# Mutating a minibinder against Pyrobaculum Cmr5

The surface this binder covers is mostly helical: a hydrophobic patch bordered by charged side chains, with the target's N-terminal loop at one edge. The target is Cmr5, a CRISPR type III-B/RAMP module-associated protein from Pyrobaculum sp., and the binder is a 65-residue minibinder with three helices.

Target sequence: MMRSRSLDLAVRCVEALKAVFGDQPDVLEGFRSRAREAAAQLYYSGLPYAATYMAAKASKEREKGGGWVSGSALMEQALREADLKALFERWRREEAVKDTAYELYGACIMRALRELASLDATDFLALVDKLNSPETQAVAGATVSEFAEWLKRLAEAAVP

Starting binder: LRKVYTKNPPADKALQRPGESRYDYLIRMYEDVEEVLEKGGYTEESEEILRAMLVDLAELIAEAA

Predicted complex (target, then binder):
């Protein structure tokens, strides 16, 4: 078993980000900003709040015809899809990503919950329910914080 | 390449284990980056960043020794 699973996933996140959005500087800068903020948010506010906050910020209203792109539905897609590059490509085609990049960063956190913290929920409300367990918060919080720190460092290095 | 580790890393303190010296922490981080590089399968750009991490960590380890 590779000891450095959190670093490996963080590299895969940045590679997916740059492969799909490398030509969009504002999105890259938004992702870096989210990565810088998330370590503190996880530390001071905890994982359930951070996950819910990202889902809320990922939501957006469609311009024409009305309709709502649910951030929790985007997070559920990330819980179900291990191939981040394919997910990001689909979201780019669907114009689901804002320059603030909460969608992309939130997806990386969802993958960390599935792959590093071994949480098996693929429904966002079920995930949040599990995250509110004290035992889950202790283990998942530490694991996700390590991942978020690696991702912050990589985003700072990889984004001009 | 931008420097990846700095001497002023507020979030890094949260990852240092209780009772782990700064030297041992930096060694552990160095070993983690080495393991990932040995695994391979990343882009050339990602490998350059990881190698830059090793250089930065080596400098910090030497300072902590």
């Amino acid at each position: 078993m590779m000891r450095s699973r959190s670093l490996d996933l963080a590299v895969r996140c940045v590679e997916a980000l740059k492969a799909v959005f490398g030509d969009q500087p504002d999105v890259l800068e938004g992702f870096r900003s989210r990565a810088r903020e998330a370590a503190a948010q996880l530390y001071y506010s905890g994982l359930p709040y951070a996950a819910t906050y990202m889902a809320a910020k990922a939501s957006k209203e469609r311009e024409k015809g009305g309709g709502w792109v649910s951030g929790s539905a985007l997070m559920e897609q990330a819980l179900r899809e291990a191939d981040l590059k394919a997910l990001f490509e689909r979201w780019r085609r669907e114009e689901a990503v804002k320059d603030t990049a909460y969608e992309l960063y939130g997806a990386c956190i969802m993958r960390a919950l599935r792959e590093l913290a071994s949480l098996d929920a693929t429904d966002f409300l079920a995930l949040v329910d599990k995250l509110n367990s004290p035992e889950t918060q202790a283990v998942a919080g530490a694991t996700v914080s390590e991942f978020a720190e690696w991702l912050k460092r990589l985003a700072e290095a990889a984004v001009p | 390449l931008r420097k990846v580790y700095t001497k002023n890393p507020p979030a890094d303190k949260a990852l240092q284990r209780p009772g782990e010296s700064r030297y041992d922490y930096l060694i552990r981080m160095y070993e983690d980056v080495e393991e990932v590089l040995e695994k391979g399968g990343y882009t050339e750009e990602s490998e350059e960043i990881l190698r830059a991490m090793l250089v930065d960590l080596a400098e910090l380890i030497a300072e902590a020794a």

All structures and binding outcomes here are computed rather than measured. Each step makes a mutation in the current lead, the best design so far, and is compared with it.

## Step 1: I49N

So, I49N versus the current lead: the variant is predicted to bind more weakly. Binder I49, on helix 3, rests against target A157 and A158, while asparagine keeps only A157. A polar amide is probably a poor cover for these small nonpolar side chains. Binder Y5 also loses target W150, and binder E31 its salt bridge to target R3.

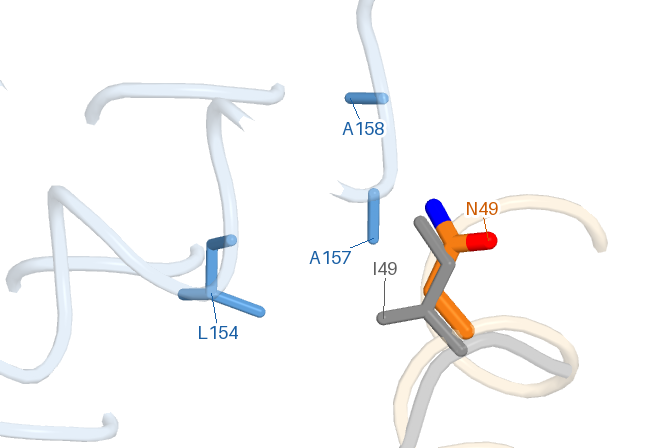
I49N beside target L154, A157 and A158, with the old side chain gray, the new one orange and target residues blue. Each close-up shows one of several predicted models, with close polar atoms joined by dashes; the text follows the consensus of the predictions, so the two can differ.

## Step 2: I49M

Adding I49M should make predicted binding much weaker. Methionine keeps both target alanines and reaches L154 too. Elsewhere, binder M29 gains target R153, while Y5 loses target W150. These contacts don't explain so large a drop, though the site may prefer isoleucine's compact, branched shape.

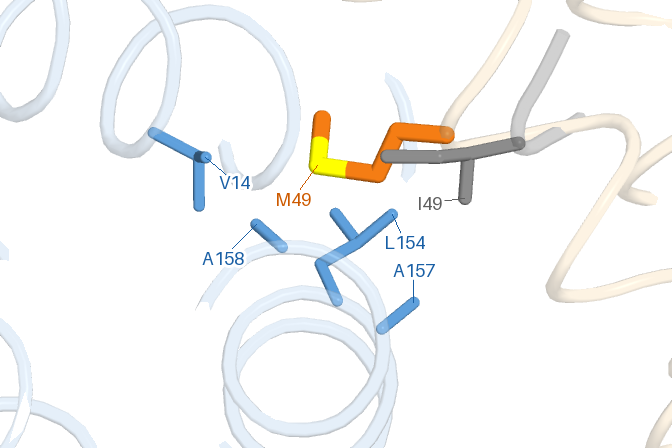
I49M with target V14, L154, A157 and A158.

## Step 3: D32Y

I'd call D32Y a big loser for predicted binding. Binder D32, on helix 2, hydrogen-bonds to target S4, although it sits near the like-charged target E146. The tyrosine variant can't be placed reliably, so its contacts are unknown. My guess is that the ring is too bulky for this polar spot, outweighing any relief from repulsion.

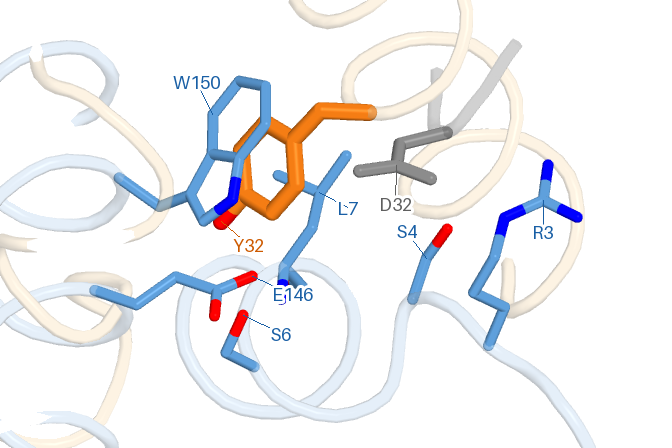
D32Y laid onto the earlier design's pose, with target R3, S4, S6, L7, E146 and W150.

## Step 4: A62P

The A62P variant's predicted binding roughly parallels the current lead's. Neither residue makes a lasting target contact from this end of helix 3. Proline usually disrupts helices, but so near the C-terminus it may have little to disturb. Binder Y5 again loses target W150, so that loss alone needn't be costly. The starting design remains the lead.

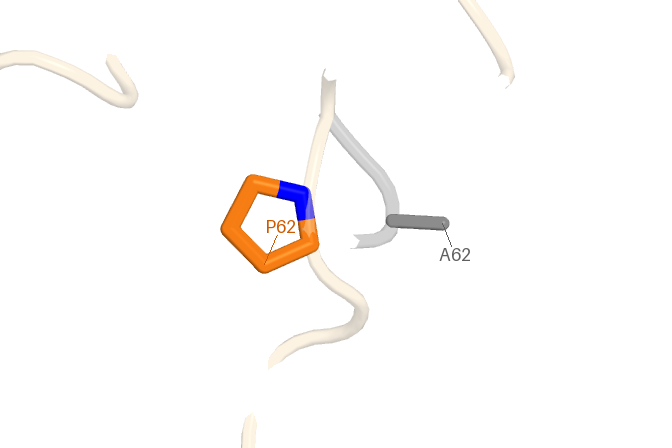
A62P, with the old binder laid onto the new pose and no target residue near enough to draw.

## Step 5: E45K

Against the current lead, E45K is predicted to bind more weakly. Binder E45, on helix 3, forms a salt bridge with target K18, whereas lysine finds no stable partner. Reversing the charge removes an attraction and probably adds some repulsion.

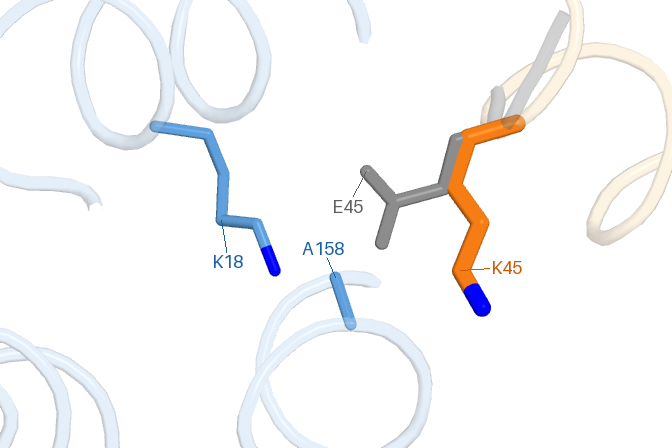
E45K with target K18 and A158.

## Step 6: P9N

Adding P9N should tighten predicted binding. Binder P9, on helix 1, only grazes target R153. Asparagine hydrogen-bonds to target E149, which proline has no donor to do. Elsewhere, binder T6 gains a backbone hydrogen bond to target R153, L15 meets target S145, and V36 meets target D8. The gain may therefore come partly from the N-terminal stretch settling differently. P9N is carried forward.

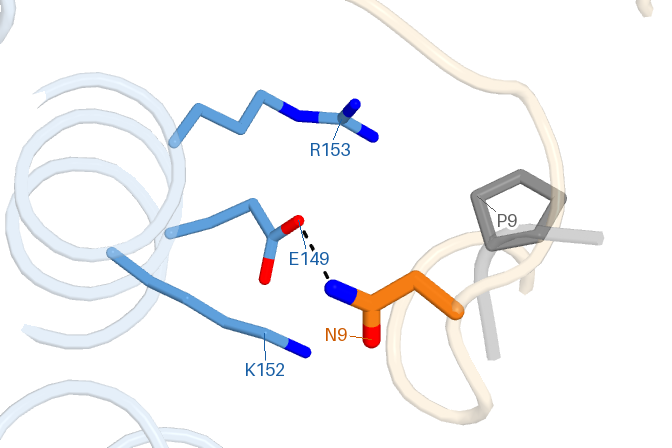
P9N with target E149, K152 and R153.

## Step 7: E35A

I'd call E35A a loser for predicted binding. From helix 2, binder E35 lies against target M2 and hydrogen-bonds to the backbone of R3 and S4, as well as to the S4 side chain. Alanine just brushes S4, and binder V36 loses target D8. A carboxylate suits exposed backbone NH groups, so the likely cost is a looser hold on this loop.

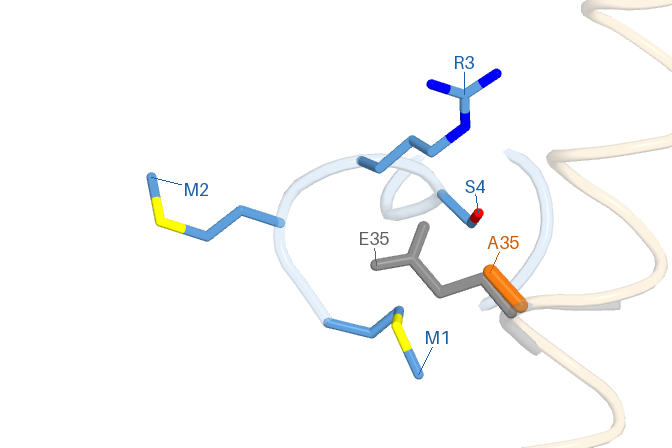
E35A with target M1, M2, R3 and S4.

## Step 8: M29I

The M29I variant is predicted to underperform the current lead by a wide margin. Both residues contact target W150 from helix 2, but the damage shows elsewhere: binder T6 and M53 lose target R153, and V36 loses target D8. Isoleucine branches close to the backbone, and I suspect that shifts the fit where an unbranched chain can adapt.

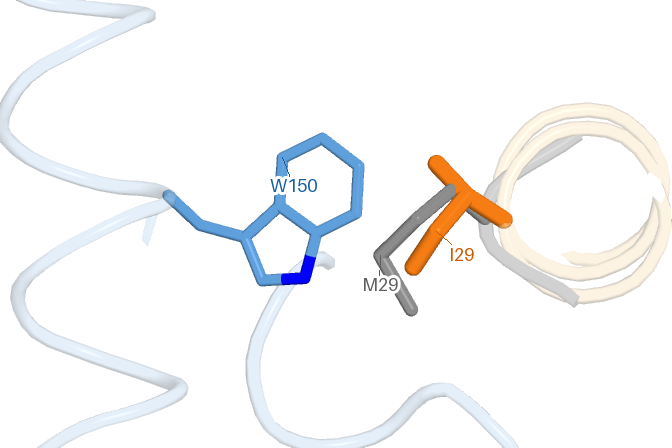
M29I with target W150.

## Step 9: V33A

So, V33A versus the current lead: predicted binding is much weaker. Binder V33, on helix 2, nestles against target L7 and W150. Alanine loses W150 and hardly reaches L7, probably leaving a cavity in the hydrophobic center. Binder T6 and M53 also lose target R153.

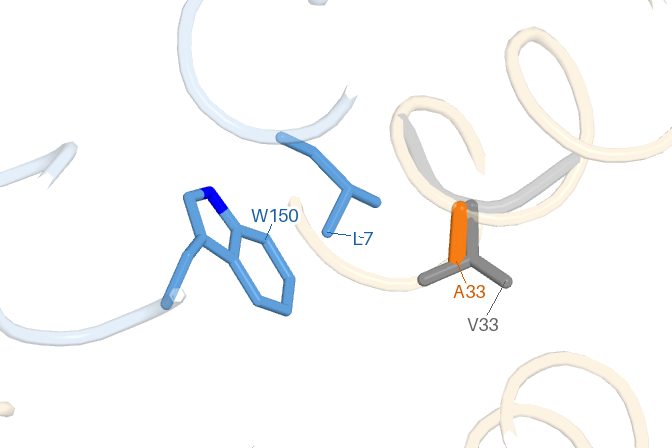
V33A with target L7 and W150.

## Step 10: M29K

Adding M29K should make predicted binding tighter. Like methionine, lysine lays a long, unbranched chain against target W150, and its amine adds a salt bridge to target E146. That charge may also ease the repulsion between E146 and binder D32. Binder V36 loses target D8, apparently an affordable loss. Set beside M29I, this suggests that shape and charge matter more here than hydrophobicity alone. The lead is now P9N+M29K.

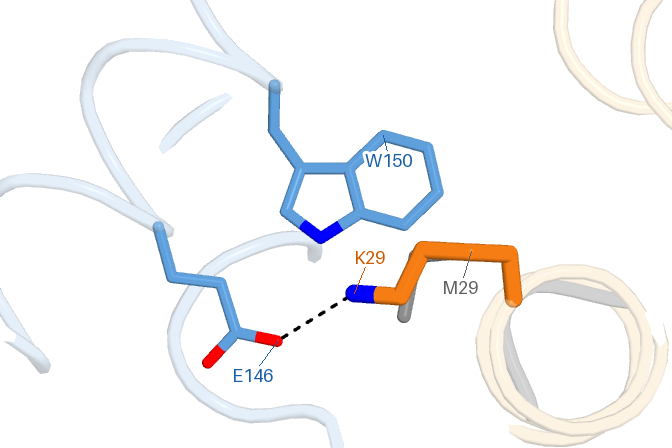
M29K with target E146 and W150.

## Step 11: L50I

I'd call L50I a loser for predicted binding. Binder L50, on helix 3, sits against target L7 and V11. Isoleucine loses L7 and only skims V11, while binder M53 loses target R153. The two side chains are the same size, so leucine's more distant branch point probably supplies the needed reach.

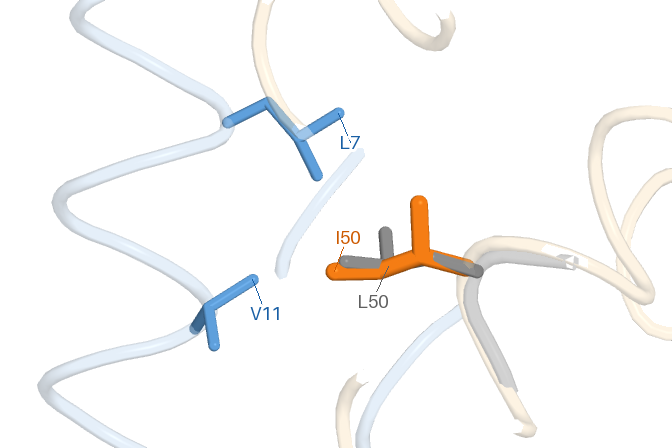
L50I with target L7 and V11.

## Step 12: V36L

The V36L variant's predicted binding is about level with the current lead's. Binder V36, on helix 2, touches target L7. Leucine keeps that and adds target D8, but binder L50 loses target V11. The gain and loss may simply cancel, and valine stays.

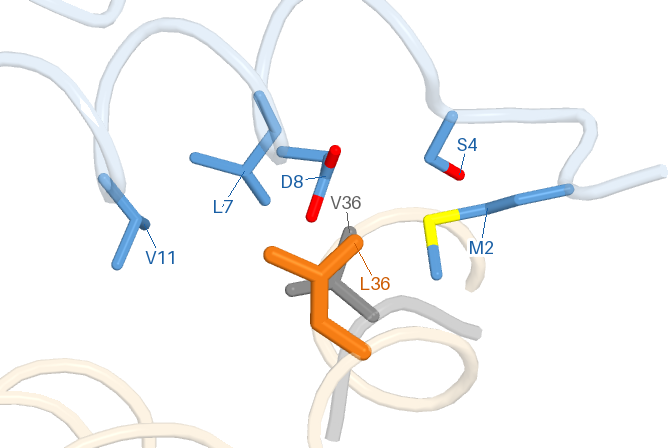
V36L with target M2, S4, L7, D8 and V11.

## Step 13: S46H

Against the current lead, S46H is predicted to bind much more weakly. Binder S46, on helix 3, tucks against target E15 and hydrogen-bonds to it. With histidine, no trustworthy arrangement of the complex emerges. Histidine can donate hydrogen bonds too, so I'd suspect a lack of room for its ring.

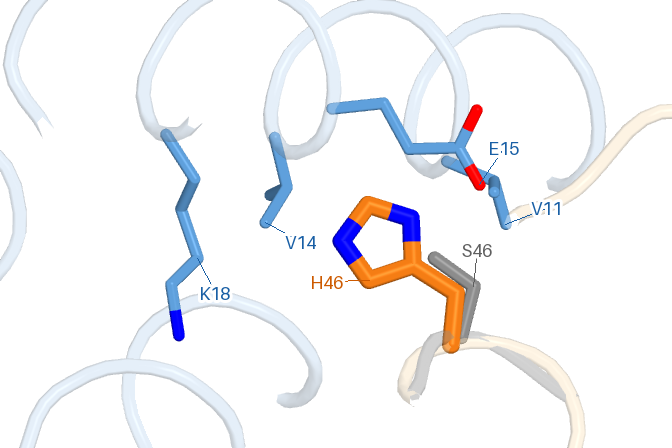
S46H laid onto the earlier design's pose, with target V11, V14, E15 and K18.

## Step 14: Q16M

Adding Q16M should strengthen predicted binding. Neither residue at this binder loop position holds a target contact, so the effect looks indirect. Binder N8 gains a hydrogen bond to target E149, A11 settles against the same glutamate, and E31 forms a salt bridge with target R3. Binder D12 loses its unfavorable closeness to target E149, along with a salt bridge to R153. The region around helix 1 may be reseating, though the contacts don't say why methionine would cause that. Q16M joins the lead.

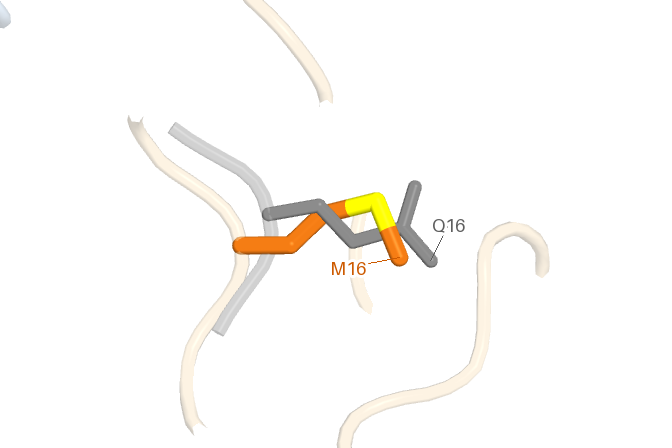
Q16M, with no target residue near enough to draw.

## Step 15: T6Q

I'd call T6Q roughly neutral for predicted binding. Both residues hydrogen-bond to target R153 from the binder's N-terminal loop. That bond uses the backbone, which probably explains why the side chain matters little. Threonine stays.

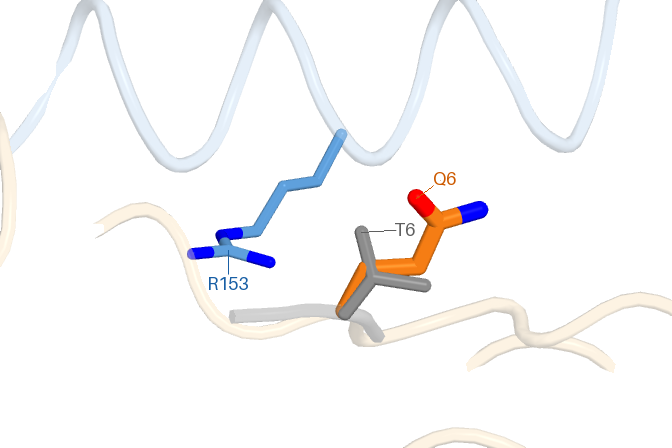
T6Q with target R153.

## Step 16: N8S

The N8S variant's predicted binding more or less matches the current lead's. Binder N8, in the loop before helix 1, hydrogen-bonds to target E149, while serine makes only glancing contact with E149 and R153. The bond seems to be worth little alone, perhaps because water can replace it. The lead is unchanged.

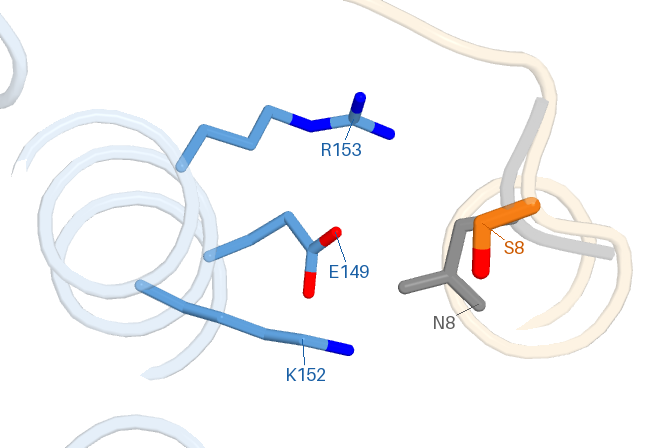
N8S with target E149, K152 and R153.

## What this target wants

The best design is P9N+Q16M+M29K, with a confidently modelled interface and far better predicted binding than the start.

Final binder: LRKVYTKNNPADKALMRPGESRYDYLIRKYEDVEEVLEKGGYTEESEEILRAMLVDLAELIAEAA

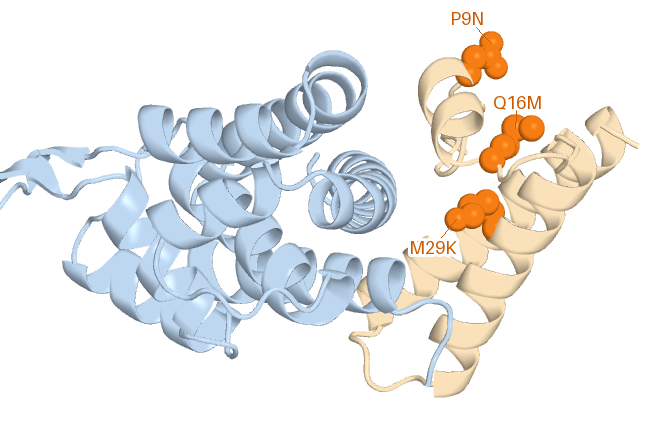
The whole final complex, with the target pale blue, the binder pale orange and side chains that differ from the start as orange spheres.

The predictions favor a closely fitted hydrophobic center: binder V33 against target L7 and W150, L50 against L7 and V11, and I49 over A157 and A158. Binder M53 also covers target W150 and L154, though it is untested. At position 29, they favor a long, unbranched, positive side chain that crosses target W150 to reach E146.

Around that center, they favor matched polar groups: acidic D32 and E35 for the target's N-terminal loop, acidic E45 for target K18, and a small hydrogen-bond donor at 46 for target E15. Asparagine at 9 and methionine at 16 are also favored, perhaps by positioning their neighbors, since neither holds a steady target contact in the final model. Positions 6, 8, 36 and 62 tolerate the substitutions tried.

The predictions argue against rings at 32 or 46, a positive charge at 45, and trimming 33 or 35 to alanine. Be wary of conservative-looking swaps too: M29I, I49M and L50I all stay hydrophobic, and all weaken predicted binding.